The binder covers a mostly helical surface of HpaR, the bacterial regulator of the homoprotocatechuate degradation operon. One part is a polar stretch flanked by small nonpolar patches, and the other is a methionine-rich patch near the N-terminus. The starting design, a 78-residue minibinder, lays its first helix along the former and its second against the latter. All structures and binding outcomes here come from computation, not measurement.

Target sequence: MTQTLRRFERSLPMALMRAREAVMREFRPRLAAHELTEQQWRVLRALSAFEKPLTTRELSEMTFLLGPSLSRITANLSERGWVRRSPHPTDQRSNLLNLTKLGETLVSQVATGSEEGYAAIETRFGVDRLELLHQLLDDLAAAQSIRGS

Starting design: SKEEEKQERLRYLRIDFLNAQDNFDSAVDHYQEFLEENKNGASAAAHLEAKEAYQFFTRFYTEEMQSATKKIKEVKAE

Backbone model:
């Protein structure tokens, strides 16, 4: 069967990427002030959401990062003293991951600024339009049944 | 001071580079996962779509890394 490519401006993945990049511009300066990438912050946020250590698999599921990227990011965060890795008690090939005290402090500091980014988006885009967008994105993801990861 | 401002700008540009690198790596990871999960058969259409997404995103983030690198060099030369 012959595939017909959509025009570039009608590419859904491209449109989603442009929107994501535009949104992230509101948050990146605050992350950069703490020398954090978006993916590093995503890992720290996931670990902060739970008050117990997480396996790499659990963290991958929460962050939508696959093993190689997640391993590199968690190694970096561990070297910087924010994440601790410990052996899984029953599976020597697994690690448990959790925030250190320094990591908890960092997350608290960064989280204080996150509301300013959301407020900027709400002001420029509109609170009602943003809520509709969230609903449409959820519907789009559900219609595909499985988001890639 | 001008030197403090220069170092601040460099810090933000280095993070821009690292964000692009992170996203490039993620695009590679997702394509490799697709190939592994589908080595026993997915449609030609699915393979074409996956390959096109991979090529698009890796090119996009390569260009972002190159842009950040160029800006870093310009700031350092000031």

Each mutant is built on and compared with the current lead, initially the starting design. Residues belong to the binder unless marked as the target's.

The first mutant combines R11→H, Y12→I and H30→N. R11 rests against target E35, Y12 against target P29 and A32, and H30 against target L66. The mutant is predicted to bind far more weakly. H11 adds a hydrogen bond to the backbone of target A32, but I12 and N30 only graze their partners. Lost packing and lost positive charge could both contribute.

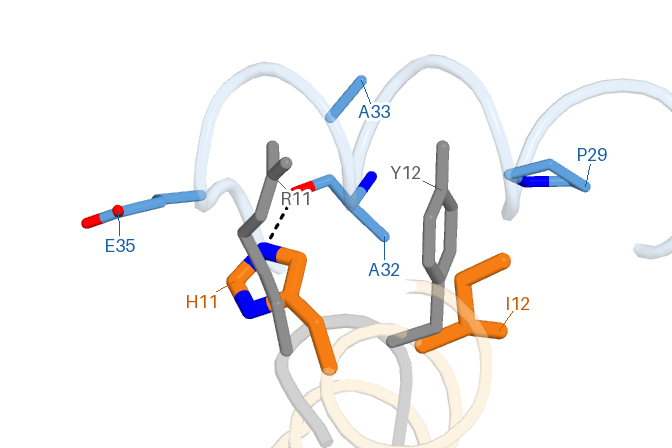
R11→H and Y12→I near target P29, A32 and E35, with old side chains gray, new ones orange and target residues blue. These views use one predicted model apiece and draw its polar contacts as dashes; a bond that most other predictions lack is treated as absent in the text.

F56→R replaces a second-helix ring that lies against target F8, M14 and M17. Predicted binding is about the same, and the swap is not kept. Arginine still reaches target F8 and M14, so its aliphatic stem probably stands in for much of the ring.

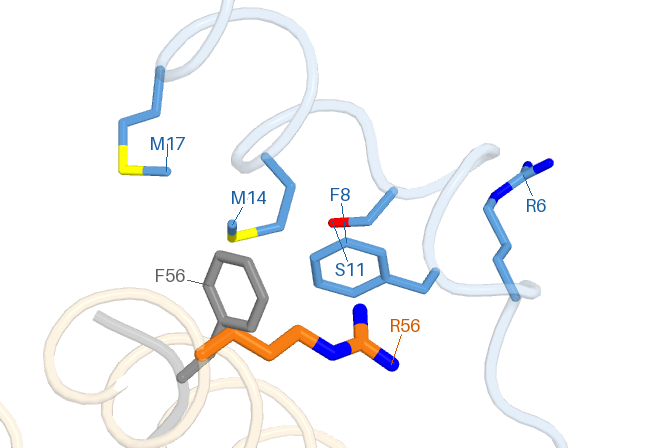
F56→R beside target F8, M14 and M17.

Next come R11→E, Y12→F and D16→A, at residues touching target E35, target P29 and A32, and, marginally, target R28. This is expected to be a weaker binder. F12 preserves the tyrosine's contacts and A16 makes no steady ones, while E11 puts a carboxylate close to target E35. Repulsion is a plausible cause, though the swap is not isolated.

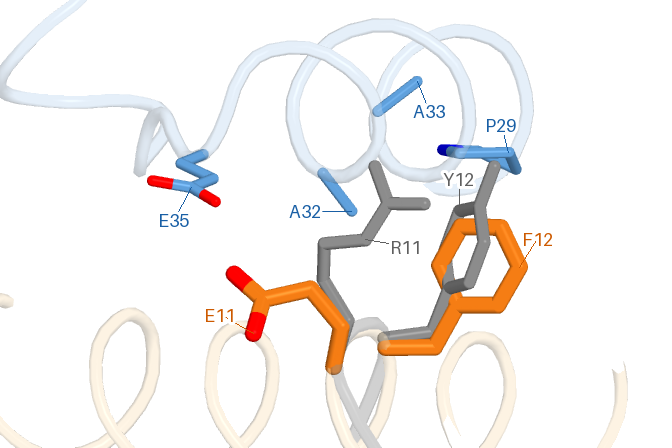
R11→E and Y12→F with target P29, A32 and E35.

R11→F changes only the arginine beside target E35. The result is predicted to bind much more weakly. The ring still meets that glutamate, but I15 loses target L36 and D25 no longer leans on target R72. Bulk apparently cannot replace a flexible, positive side chain next to this acid.

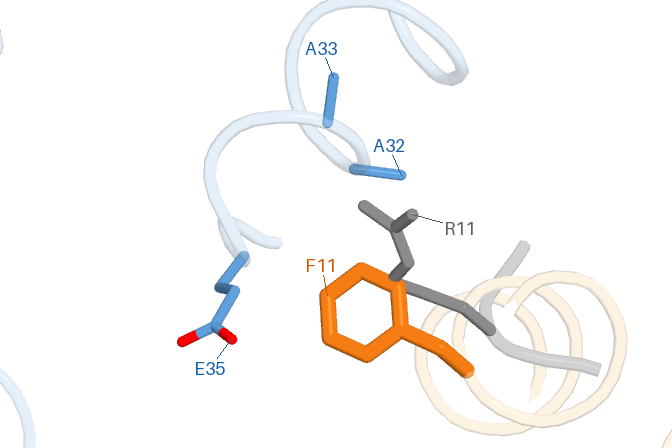
R11→F near target A32, A33 and E35.

Another mutant carries Y12→F, I15→M and E52→V. Y12 covers target P29 and A32, I15 sits among target A32, E35 and L36, and E52 brushes target L5. Expected binding hardly moves, so the current lead stands. F12 holds the same contacts, M15 extends to target T37, and V52 has no steady partner. The hydroxyl of Y12 looks dispensable.

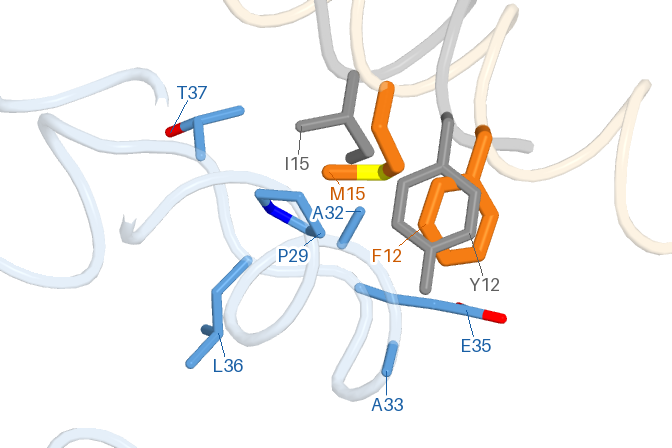
I15→M and Y12→F along target P29, A32, E35, L36 and T37.

H30→L alters a residue lying against target L66. It is predicted to bind about as tightly as the current lead and is set aside. Leucine keeps that contact, suggesting that an aliphatic side chain covers the spot as well as an imidazole does.

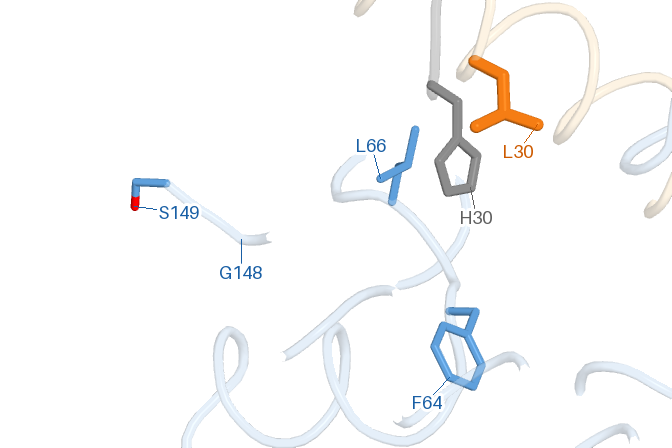
H30→L beside target F64 and L66.

L48→F enlarges a second-helix residue with no stable target contact. Predicted binding is essentially unchanged, and leucine stays. The ring finds no lasting partner either, which probably explains the indifference.

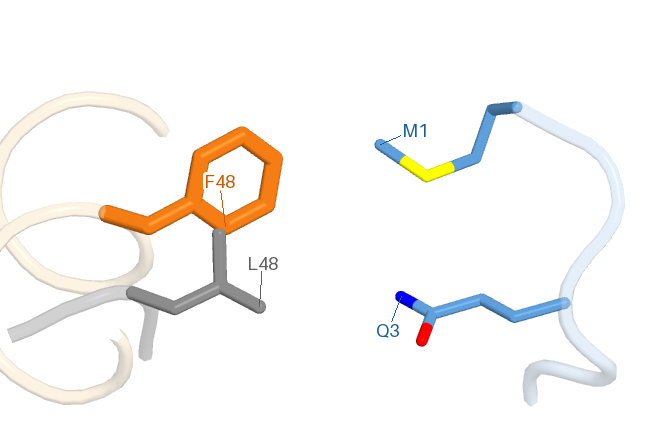
L48→F with target M1 and Q3.

D29→F, E52→A and F57→L arrive together. D29 touches target L66 and P68 and hydrogen-bonds to both backbone and side chain of target S69; E52 skims target L5, and F57 meets target M17. This is expected to be a far weaker binder. It cannot be placed reliably on the target, so there are no new contacts to interpret. One suspect is the ring at 29, which cannot make aspartate's hydrogen bonds.

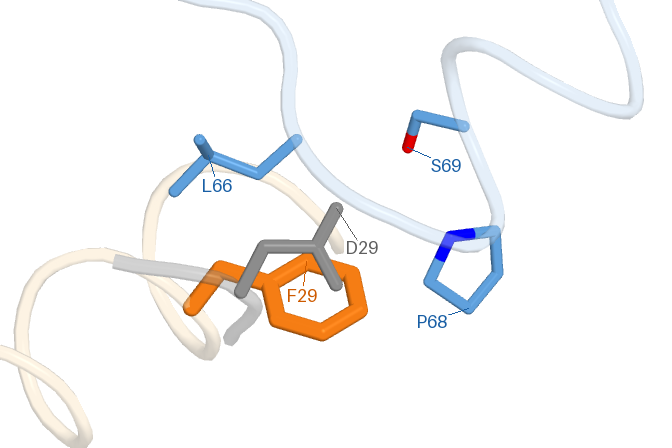
D29→F with target L66, P68 and S69.

F60→Y adds a hydroxyl to a ring that has no consistent partner. The computed binding stays level, and the current lead is retained. Y60 now touches target M17, apparently too small a gain to matter.

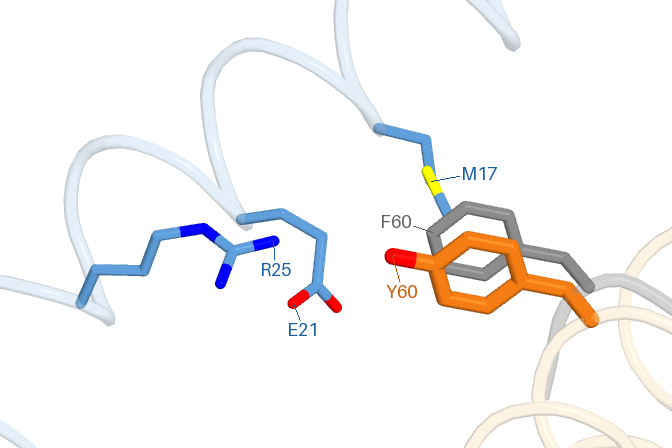
F60→Y near target M17, E21 and R25.

D22→E lengthens an acid that hydrogen-bonds to target T37, forms a salt bridge with target R72, and bonds through its own backbone to target Q39. The mutant is predicted to bind more tightly and becomes the current lead. E22 keeps the hydrogen bonds and gives up the salt bridge, while reaching target I73. Elsewhere I15 loses target L36, but Y12 gains target A33, N23 bonds to target E38, and H30 bonds to the backbone of target F64. The extra methylene may let the whole helix seat better.

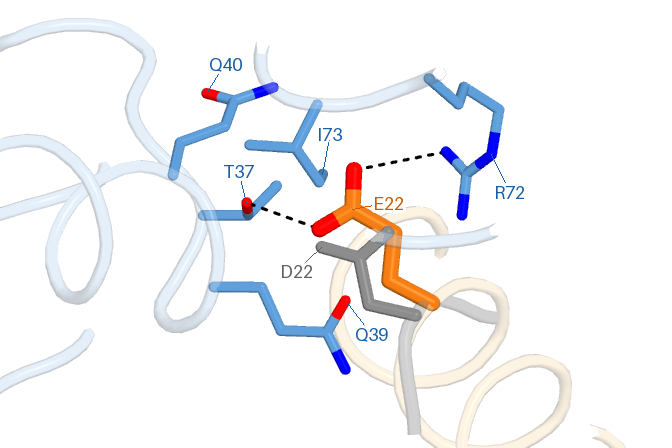
D22→E among target T37, Q39, R72 and I73.

On this background, D29→H replaces the aspartate that touches target L66 and P68 and grips target S69. A weaker binder is expected. Histidine keeps the packing and bonds to the serine's side chain, but no longer to its backbone. That backbone probably prefers a carboxylate as its partner.

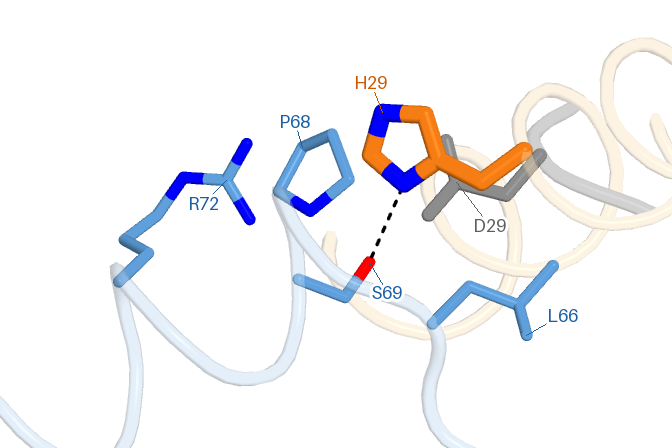
D29→H beside target L66, P68, S69 and R72.

D29→M exchanges the same partner of target S69 for a flexible, nonpolar chain. It too is predicted to bind more weakly. Methionine lies against target P68 and S69 without the hydrogen bonds or the contact with target L66. Packing alone seems insufficient here.

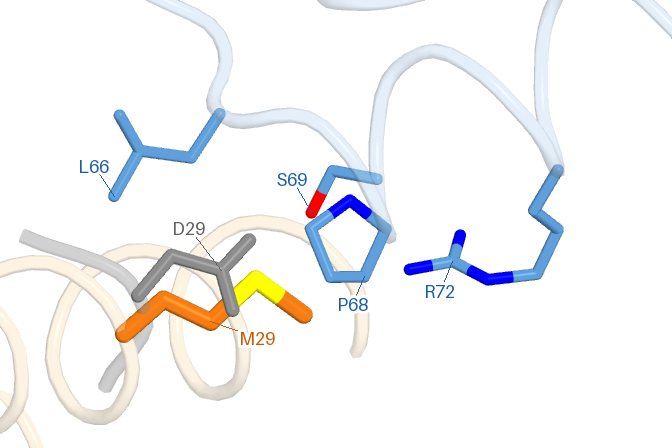
D29→M beside target L66, P68, S69 and R72.

The next mutant joins R11→K, A53→F and F60→Y. In the current lead, R11 contacts target E35, A53 scarcely reaches target M14, and F60 now rests on target M17 and E21. It is expected to be a stronger binder, and all three swaps are carried forward. K11 keeps a positive charge by target E35, F53 settles against target P13 and M14, and Y60 only brushes target E21. Filling the nonpolar space at 53 is an attractive explanation, but no mutant tests it alone.

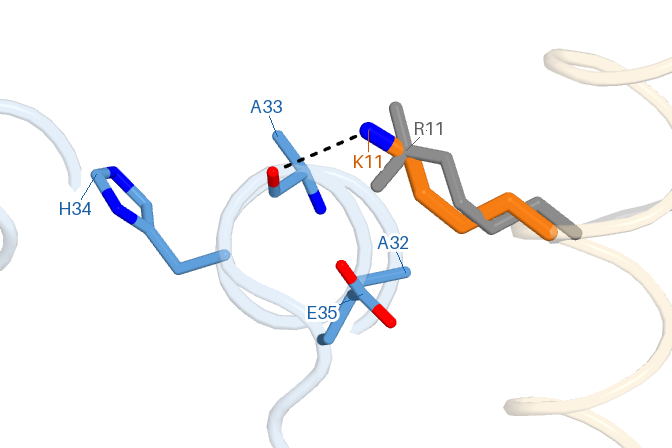
R11→K near target A32, H34 and E35.

Y12→R, N23→L and S26→D all fall on the first helix. Y12 covers target P29, A32 and A33, N23 hydrogen-bonds to target E38 and Q39, and S26 lightly touches target Q39, L65 and S69. Predicted binding is much the same, so none is kept. R12 loses target P29, L23 touches its neighbors without bonding, and D26 stays peripheral. E22 loses its bond to target Q39, while L18 gains contact with target T37 and N19 a further bond to target E38. Gains and losses may cancel.

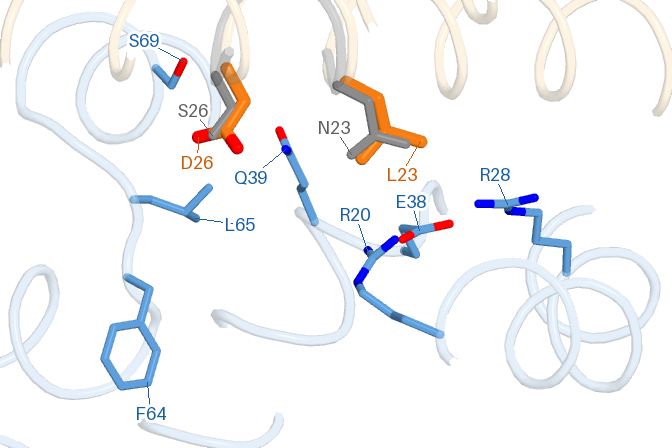
N23→L and S26→D with target E38, Q39, F64, L65 and S69.

F56→R is now made with F53 nearby, where the old ring touches target F8 and M14. Expected binding again shows no real change, and phenylalanine stays. Arginine holds both contacts; F57 loses target M14, while Y60 gains target M17 and E21. The patch seems able to redistribute its packing.

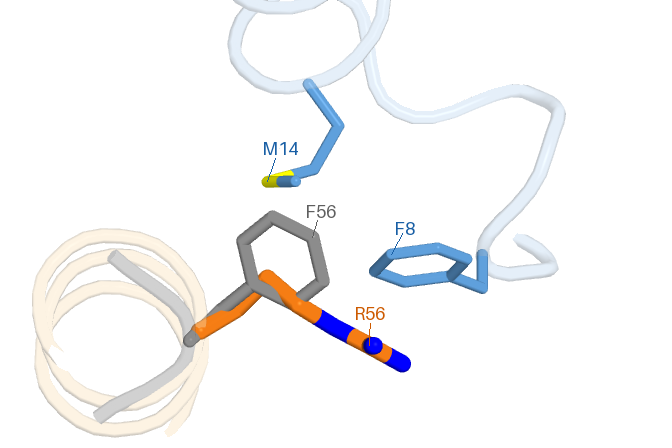
F56→R against target F8 and M14.

D29→E extends the acid that sits by target L66 and P68 and bonds to target S69. This mutant is predicted to bind more tightly and takes over as the current lead. Glutamate preserves the bonds to the serine's backbone and side chain, fits against that serine, and adds a salt bridge to target R72. The longer reach likely lets one carboxylate serve both partners.

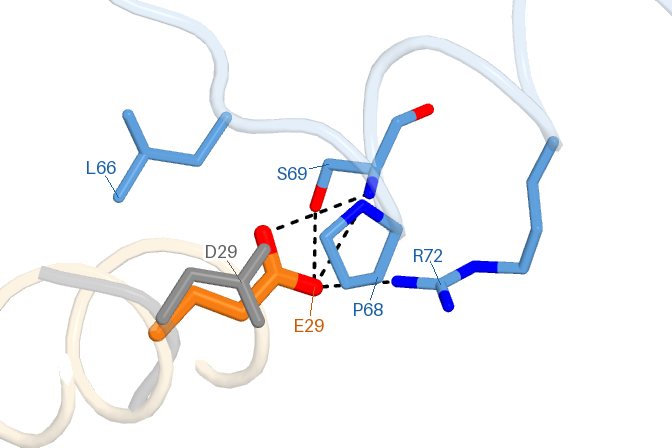
D29→E beside target L66, P68, S69 and R72.

E22→K, E52→Y and Y61→K are then combined. E22 bonds to target T37 and Q39, E52 grazes target L5 and F8, and Y61 hydrogen-bonds to target R20 and E21. A much weaker binder is expected. No trustworthy bound arrangement emerges, so contacts cannot explain the result. Reversing the charge at 22, near target R72, and removing the tyrosine's bonds are both plausible causes.

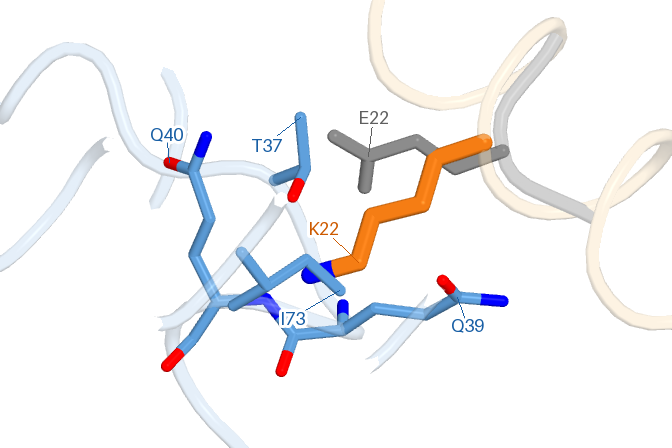
E22→K, laid onto the current lead's pose, with target T37, Q39, Q40 and I73.

The best design overall carries R11→K, D22→E, D29→E, A53→F and F60→Y. It has a confidently modelled interface and is predicted to bind far more tightly than the start.

Final design: SKEEEKQERLKYLRIDFLNAQENFDSAVEHYQEFLEENKNGASAAAHLEAKEFYQFFTRYYTEEMQSATKKIKEVKAE

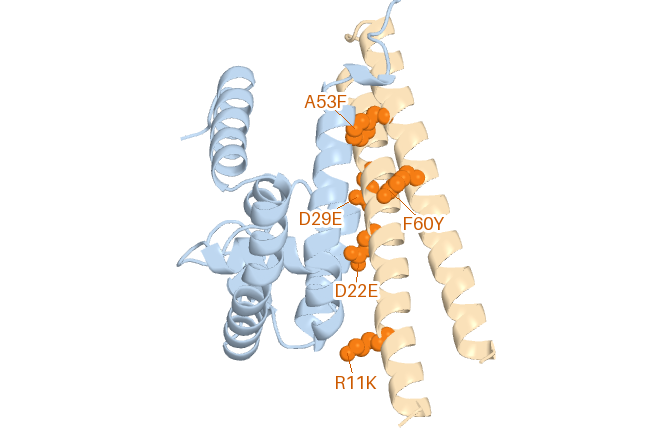
The final complex, with the target pale blue, the binder pale orange and side chains that differ from the start as orange spheres.

Against HpaR, the predictions favor a first helix with an acidic center. Glutamate is preferred to aspartate at 22, facing target T37, Q39 and I73, and at 29, facing target S69 and R72. Around them, N19 and N23 supply hydrogen bonds and D25 pairs with target R72. Position 11 does best with lysine or arginine beside target E35, while 12, 15 and 30 cover nonpolar spots and accept some variation.

On the second helix, the favored design sets F53, F56 and F57 against the patch around target M14 and M17, with Y60 bonding to target R25 and Y61 to target R20 and E21. Position 56 also tolerates arginine, and the separate contributions of 53, 57 and 61 remain untested. The predictions argue against an aromatic residue at 11 and against losing the carboxylate at 29. Less certainly, since those swaps came in combinations, they also disfavor an acid at 11 and lysine at 22 or 61.